The target is a tail protein from a viral metagenome: MVDALLKPIQKARIHNIAVSSGADFLATDLSPSKPPTLFRVMISVDTATRFSAYLIFNGADVVISHFNQGIDLVANCLYIFDILVGSLDTINFIVDDDVTINDFTVQEITAGTQ

The starting binder is an antibody Fv: VH: DVQLQESGPGLVKPSQSLSLTCSVTGYSITSFNFQNWIRQFPGNKLEWMGYIISSGRTVYNPSLKNRVSITRDTSKNQFFLKLNSVTAEDTARYYCTRQKRDIYYWGQGTLVTVSA VL: DIVMTQSQKFMSTSVGDRVSITCKASQNIESFLAWYQQKPGQSPKLLIYSASTRATGVPDRFTGSGSGTDFTLTINNMKSEDLADYFCQQDYNFPFTFGAGTKLELK

This is the structural model for those sequences.
């Protein structure tokens, strides 16, 4: 069964919300439920912008991960990105421009193995 | 119009703390973007010290993170730099800056001399 | 830390000339590169962001090019008001870092 191979856990959703440049998307950074895991990020914005994540390692060290190789997202197009987040790490998201997020979701993807 | 203005003591004794204020007009520091502190040493070398973003998250230059803190007072539209345990090597012109992708604003900078 | 190297500390030029200032990153920074102009007694002023995009109000004679590790600021039709220090800066990852600067002088 295809459903038994993927067990996504929805970690966040934003729909039709304006965000400011450089503001964290989420009030609370996301943590993986199980170590380490793939986060699947889906996003569509109403205005072209660069989209990035802050990865916070072990609660302290911050690294920026730039999606789409630093190239602006095209307005009103849906993008899907995958990023690994370690068990002691957290993630949050930003854009470089004031935009409306048409839709944004984060799913934790685990293989259907036990 | 957007304006940033640094203020604070121009002379600080070694081993004490350096405290600076950035007063902001023309935008709200809670609305977005990176409020940075950048210093320029004698000889013109520039060093990014850290920033605070609209959510209050801070990121510091690792070379300074044991000594530096950046805070804000959103009701006064101000953000602050504190640098502990200063030495003569901390003598520099200190700038506060606002960074938005295509618009960067710098304060005029304030000279801080660390001397006995 | 990502090291930004501007190999020429000084450059002499004449009004009307084309000047190219280079900046090299110690690792791939994609296009996360800004250029600043600083005149004596003034704060740095943004010229170029995202490697090649002119900031608002910057004359067309300033162009930025490059990606990855090698970047160039070009001033076409050099003018006397272009006498300044020029710095590159990466905003790819923390800590953000600057080049040591290139001072542009008239002959």
């Amino acid at each position: 069964m295809v459903d038994a191979l993927l067990k996504p856990i929805q970690k966040a959703r934003i729909h039709n919300i304006a965000v400011s440049s450089g503001a964290d998307f989420l009030a609370t950074d996301l943590s993986p439920s199980k170590p380490p895991t793939l986060f699947r990020v889906m996003i569509s914005v109403d205005t072209a912008t660069r989209f990035s994540a802050y990865l916070i390692f072990n609660g302290a060290d911050v690294v920026i991960s730039h999606f789409n190789q630093g190239i602006d997202l095209v307005a009103n197009c849906l993008y899907i990105f995958d990023i690994l987040v370690g068990s002691l790490d957290t993630i949050n998201f930003i854009v470089d421009d004031d935009v409306t997020i048409n839709d944004f979701t984060v799913q934790e993807i685990t293989a259907g193995t036990q | 119009d957007v304006q940033l203005q640094e203020s604070g003591p121009g002379l600080v004794k070694p081993s004490q703390s350096l405290s600076l204020t950035c007063s902001v007009t023309g935008y709200s520091i809670t609305s977005f973007n990176f409020q940075n502190w950048i210093r320029q040493f004698p000889g013109n070398k520039l060093e990014w010290m850290g920033y605070i973003i609209s959510s209050g998250r801070t990121v510091y230059n690792p070379s300074l993170k044991n000594r530096v803190s950046i805070t804000r007072d959103t009701s006064k539209n101000q953000f602050f730099l504190k640098l502990n345990s200063v030495t003569a090597e901390d003598t520099a012109r200190y700038y506060c800056t606002r960074q938005k992708r295509d618009i960067y604003y710098w304060g005029q900078g304030t000279l801080v001399t660390v001397s006995a | 830390d990502i090291v930004m190297t501007q190999s020429q500390k000084f450059m002499s030029t004449s009004v009307g000339d084309r000047v190219s200032i280079t900046c090299k990153a110690s690792q791939n920074i994609e296009s996360f590169l800004a250029w600043y102009q600083q005149k004596p007694g003034q704060s740095p002023k943004l010229l170029i962001y995202s490697a090649s995009t002119r900031a608002t109000g910057v004359p067309d004679r300033f162009t930025g090019s490059g990606s990855g590790t090698d970047f160039t600021l070009t001033i076409n039709n050099m003018k006397s008001e272009d006498l300044a220090d020029y710095f590159c800066q990466q905003d790819y990852n923390f800590p953000f870092t600057f080049g040591a600067g290139t001072k542009l002088e008239l002959k």

The site spans target strands bearing Y54, V62, I64 and H66, and loops bearing S21, G22, R50 and the acidic D24, D29, D72, D96 and D97. HC and LC mark the binder's heavy and light chains, and each chain is numbered sequentially. All structures and effects on binding are computed rather than measured, so they may be mistaken. Each mutant is built on and compared with the reference, the best design so far.

Problem: What do HC F32S in CDR-H1 and HC R57F in CDR-H2 do to the starting design?

Solution: They are expected to reduce affinity greatly. HC F32 only grazes target D98, but HC R57 forms salt bridges with target D24 and D29 and rests against Y54. The mutant cannot be placed reliably. Phenylalanine has no charge to offer those acids, a likely cause.

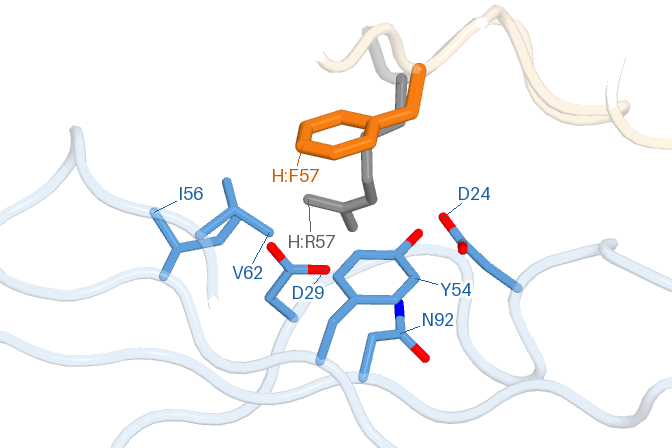
HC R57F near target D24, D29 and Y54, with the old side chain gray, the new one orange and target residues blue. Here and below, any dashes link polar atoms that lie close in one sampled model; the description keeps to bonds found in a majority of the models.

Problem: How does HC R57Q fare alongside HC F32L and, in CDR-L3, LC Y92W?

Solution: A large drop in affinity is predicted, with no dependable pose. Glutamine is polar but cannot replace arginine's salt bridges. LC Y92 lies against target H66 and hydrogen-bonds to it through its own backbone, so a bulkier ring there may also contribute.

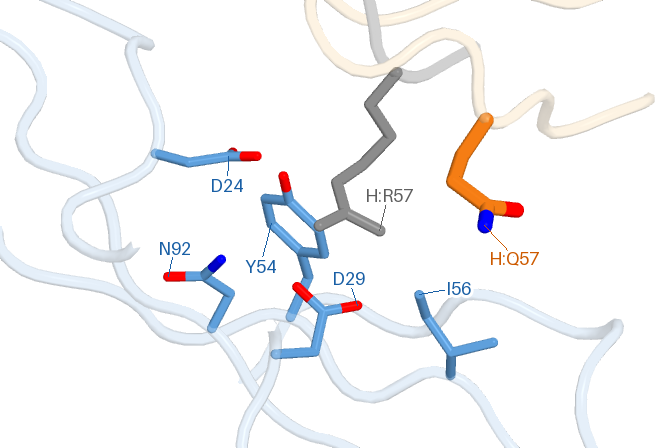
HC R57Q beside target D24, D29 and Y54.

Problem: What follows from pairing HC S54E with HC R57L in CDR-H2?

Solution: This pair is expected to reduce affinity sharply. HC S54 just brushes target A23, and the new contacts are uncertain. Removing a positive charge while adding a negative one plausibly suits the area around target D24 and D29 poorly.

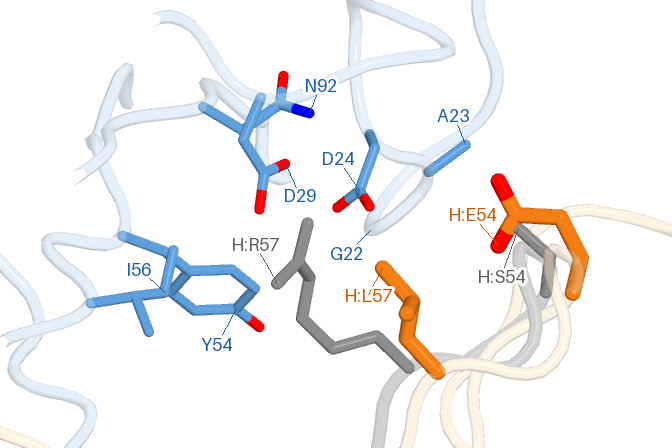
HC R57L and HC S54E laid onto the reference pose, near target A23, D24 and D29.

Problem: What happens with HC S55T in CDR-H2 and LC F32L in CDR-L1?

Solution: Predicted affinity falls steeply, and no trustworthy pose emerges. In the reference, HC S55 hydrogen-bonds to target D24, and LC F32 sits against target R50, H66 and G70. Threonine's extra methyl may crowd its surroundings, or leucine may substitute poorly for a flat ring.

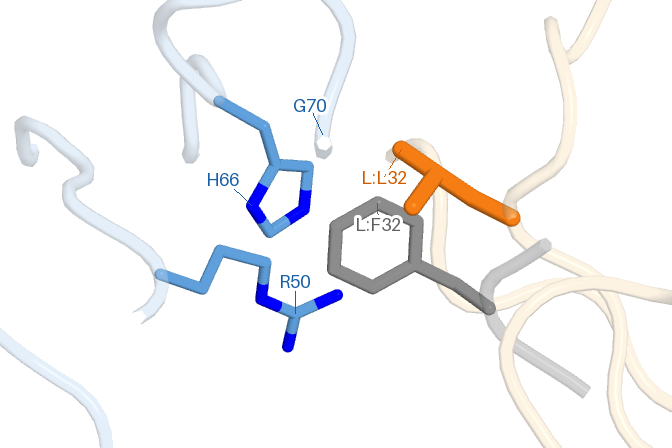
LC F32L among target R50, H66 and G70.

Problem: How do HC Y51F in CDR-H2 and LC N93D in CDR-L3 affect binding?

Solution: They are expected to reduce affinity substantially. Phenylalanine lacks the hydroxyl that links HC Y51 to target Y54. LC N93 touches target V63 and I64 and bonds to the I64 backbone, whereas aspartate brings a charge and no side-chain donor. Either change could matter, and the mutant's placement is unresolved.

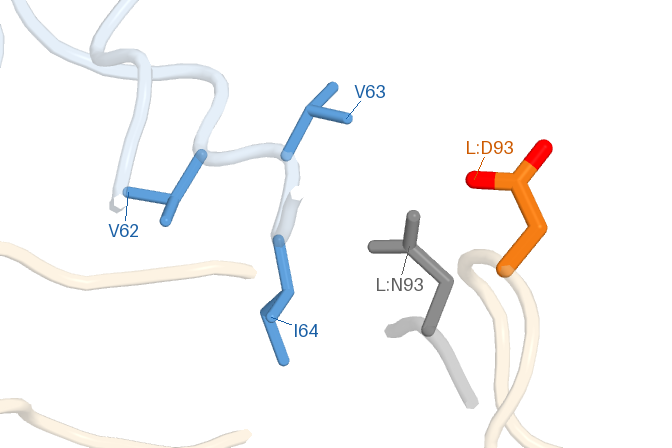
LC N93D next to target V62, V63 and I64.

Problem: What comes of HC S54N with LC E30Y in CDR-L1?

Solution: The pair is expected to enhance affinity, and this mutant becomes the reference. HC N54 lightly touches target G22 as well as A23, and LC Y30 meets target Q69 as glutamate does. HC I53 gains contact with target Y54, while LC N93 leaves target V63. These modest shifts do not clearly explain the gain.

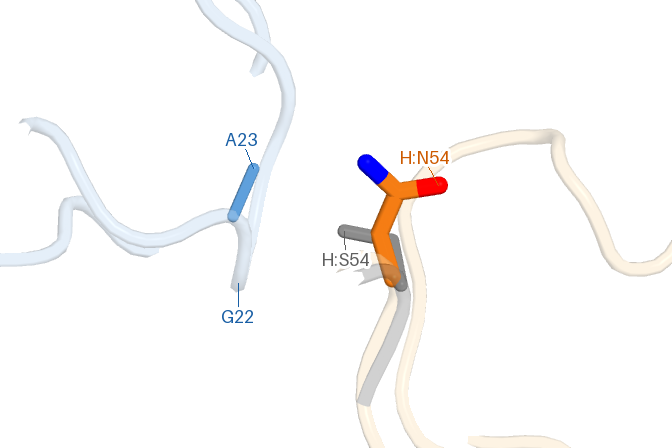
HC S54N beside target G22 and A23.

Problem: What is the effect of LC Y30F together with LC F94Y in CDR-L3?

Solution: Affinity is expected to be much reduced. LC F30 still meets target Q69. LC F94 lies across target Y54, V62, V63 and I64, but tyrosine keeps only V63, and HC S55 loses its packing against target D24. The added hydroxyl may fit this largely hydrophobic patch poorly, though its effect is not isolated.

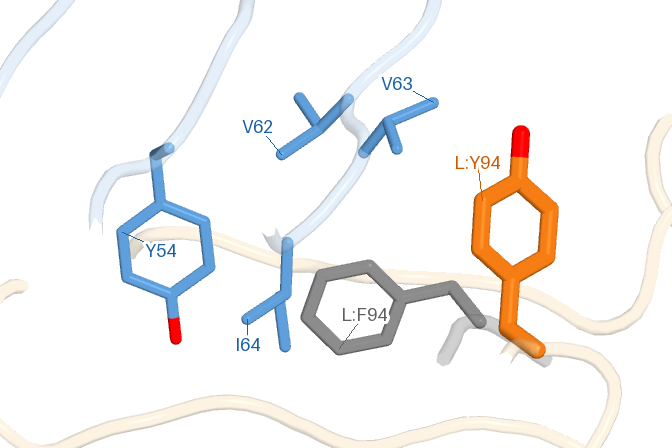
LC F94Y with target Y54, V62, V63 and I64.

Problem: How does HC R101S in CDR-H3 fare with LC Y30Q?

Solution: The prediction is a large loss of affinity. HC R101, although near the like-charged target R50, forms salt bridges with target D72 and D97. Serine offers only a hydrogen bond to the target D96 backbone. LC Q30 keeps target Q69 and adds a bond to the G70 backbone, so the lost charge pairs are the likelier cause.

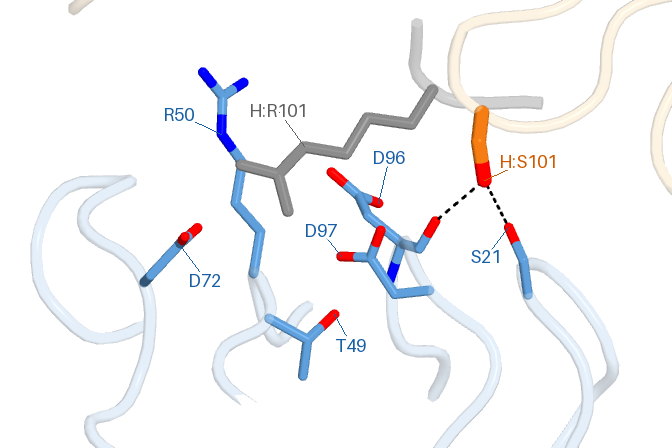
HC R101S near target R50, D72, D96 and D97.

Problem: What if HC F34L in CDR-H1, HC R57L and LC N93S are combined?

Solution: Together they are expected to reduce affinity severely. They remove the HC ring touching target G22, the HC charge paired with target D24 and D29, and the LC amide at target I64. With no reliable structure, the loss cannot be apportioned, though replacing HC R57 is a recurring suspect.

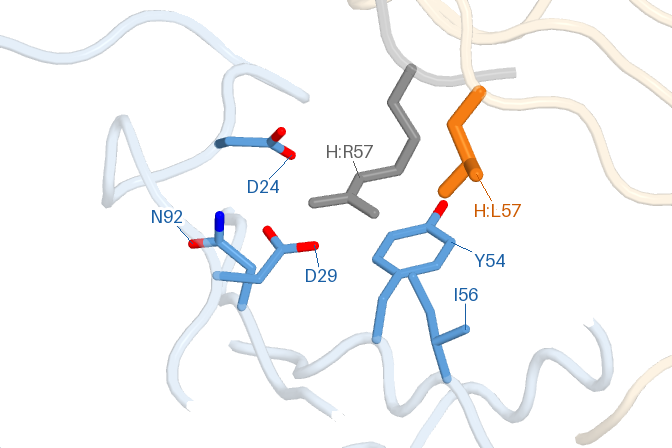
HC R57L near target D24, D29 and Y54.

Problem: What results from HC I53N in CDR-H2 plus LC F94V?

Solution: Enhanced affinity is predicted, and both mutations enter the reference. Where HC I53 simply leans on target Y54, asparagine hydrogen-bonds to target Y54, D24 and the G22 backbone. HC S55 shifts its bond to the target D24 backbone. LC V94 retains only target I64, which suggests that the new polar network outweighs any cost of lost packing.

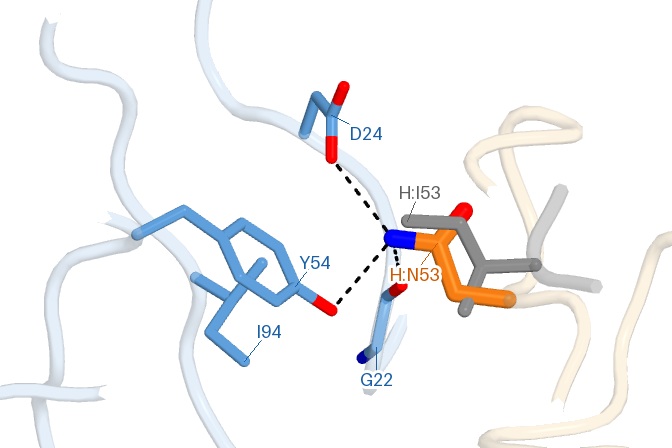
HC I53N among target G22, D24 and Y54.

Problem: How does the design respond to HC S55N and LC N93F?

Solution: These mutations are expected to reduce affinity. HC N55 preserves serine's contacts with target D24. LC F93, however, loses the bond to the target I64 backbone and scarcely reaches that residue, and LC F96 also loses its packing there. A looser hold on this strand is the probable reason.

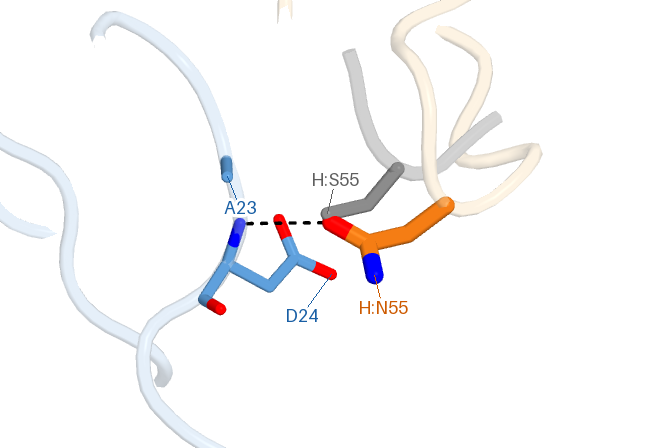
HC S55N beside target A23 and D24.

Problem: What do HC N33S and HC F34H in CDR-H1 do alongside LC V94Y?

Solution: Modelled affinity declines. HC S33 gives up asparagine's hydrogen bond to target S21. HC H34 keeps target G22, loses I94 and bonds to Y54, while HC N53 loses its bond to target Y54 and HC S55 its bond to the target D24 backbone. LC Y94 spreads over target Y54, V62 and I64, apparently without making up for the disturbed network.

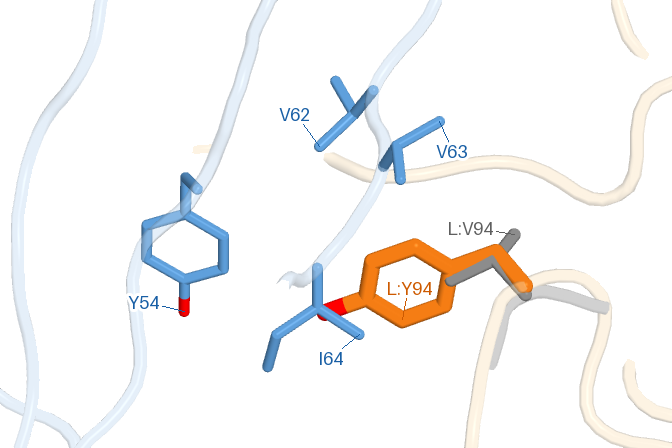
LC V94Y with target Y54, V62 and I64.

Problem: What about HC F32V with LC A55F in CDR-L2 and LC F96Y in CDR-L3?

Solution: The trio is expected to enhance affinity and is carried into the reference. HC position 32 skims target S21 before and after, LC position 55 has no lasting target contact, and LC Y96 and V94 both ease away from target I64. The benefit may be indirect: HC D102 gains a salt bridge to target R50, HC R101 settles against that same arginine, and HC N54 against target G22.

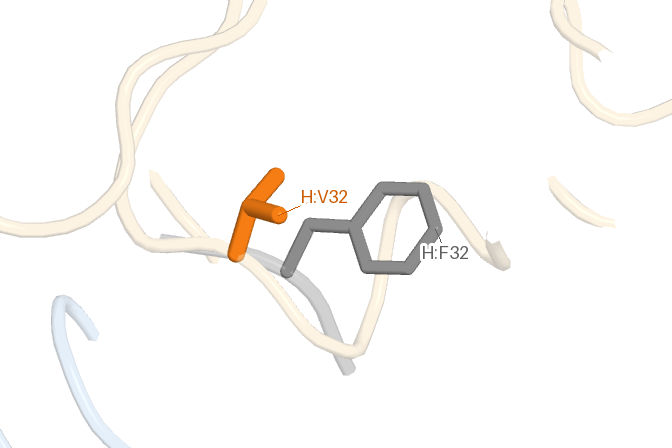
HC F32V, with no target residue close enough to be drawn.

Problem: How do HC R101D and LC Y92H compare with the reference?

Solution: A major reduction in affinity is expected, and the pose is uncertain. Aspartate puts a negative charge where arginine pairs with target D72 and D97, probably turning attraction into repulsion. Histidine may also alter the contact that LC Y92 makes with target H66.

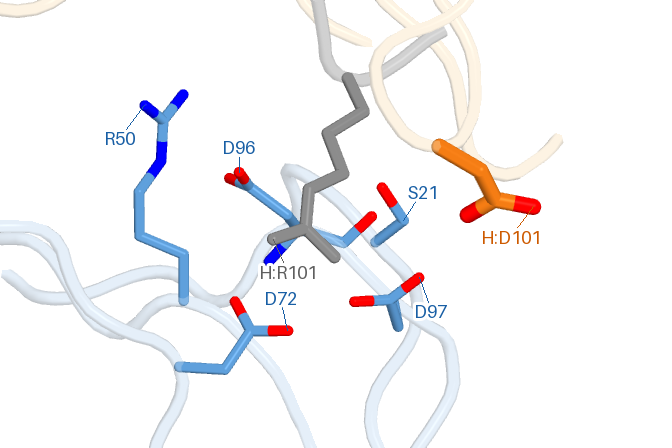
HC R101D near target R50, D72 and D97.

Problem: What happens when HC V59M in CDR-H2 accompanies HC D102Q in CDR-H3?

Solution: Computed affinity drops markedly. Methionine extends valine's contact with target V62 to Y54 and I64. But HC Q102 forfeits the salt bridge to target R50, and HC R101 also parts from that residue. The extra hydrophobic contact seems not to compensate.

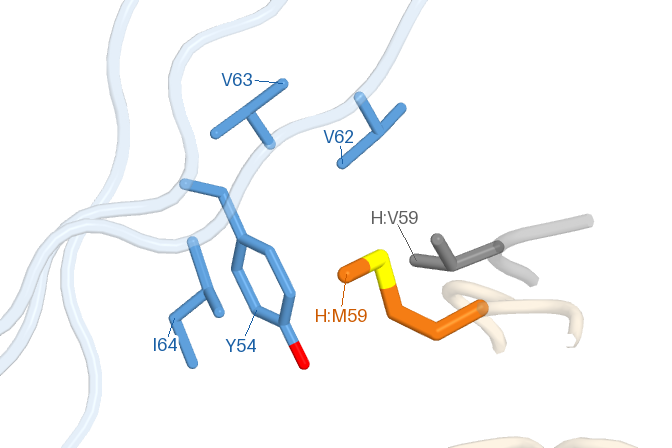
HC V59M beside target Y54, V62 and I64.

Problem: What is the outcome of HC V32H, LC F32H and LC N93W?

Solution: They are expected to reduce affinity. HC H32 gains a hydrogen bond to target D98, and LC H32 bonds to target R50 and the G70 backbone but leaves H66. LC W93 trades the target I64 backbone bond for contact with target S65 and H66. HC D102 also loses its salt bridge to target R50, and these losses may outweigh the additions.

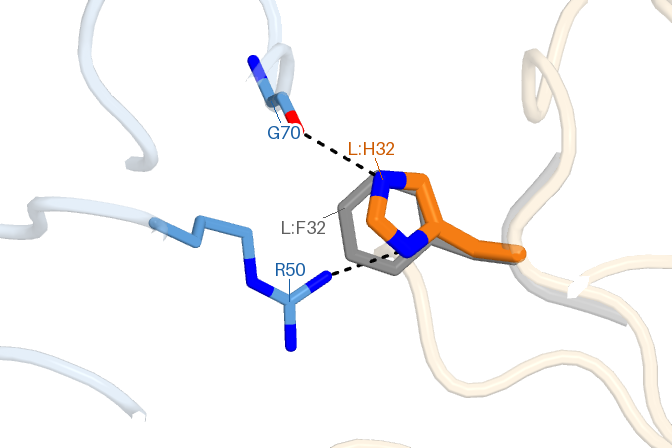
LC F32H near target R50 and G70, with the reference laid onto the mutant's pose.

The best design carries HC F32V, I53N and S54N with LC E30Y, A55F, F94V and F96Y, and is predicted to bind far better than the start, with a confidently modelled interface: VH: DVQLQESGPGLVKPSQSLSLTCSVTGYSITSVNFQNWIRQFPGNKLEWMGYINNSGRTVYNPSLKNRVSITRDTSKNQFFLKLNSVTAEDTARYYCTRQKRDIYYWGQGTLVTVSA VL: DIVMTQSQKFMSTSVGDRVSITCKASQNIYSFLAWYQQKPGQSPKLLIYSASTRFTGVPDRFTGSGSGTDFTLTINNMKSEDLADYFCQQDYNVPYTFGAGTKLELK

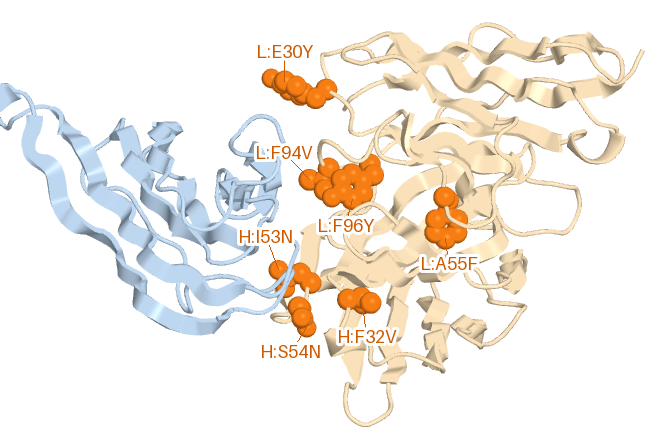
The whole final complex, with the target pale blue, the binder pale orange and side chains that differ from the start as orange spheres.

The predictions favor matched charges: HC R57 for target D24 and D29, HC R101 for target D72 and D97, and HC D102 for target R50. They also favor compact polar side chains at HC N53, N54 and S55 along the target loop from S21 to D24, with HC Y51 and N53 hydrogen-bonding to target Y54. On the light chain, they favor aromatic LC F32 and Y92 around target H66, LC Y30 at target Q69, and the LC N93 amide at the target I64 backbone. Small hydrophobic residues appear sufficient at HC V59 and LC V94.

The changes to avoid, on these predictions, are neutralizing or reversing the paired charges, placing large rings at LC position 93, and using tyrosine at LC position 94. Every mutant combines mutations, so each preference is an inference, but added packing repeatedly fails to offset lost salt bridges and hydrogen bonds.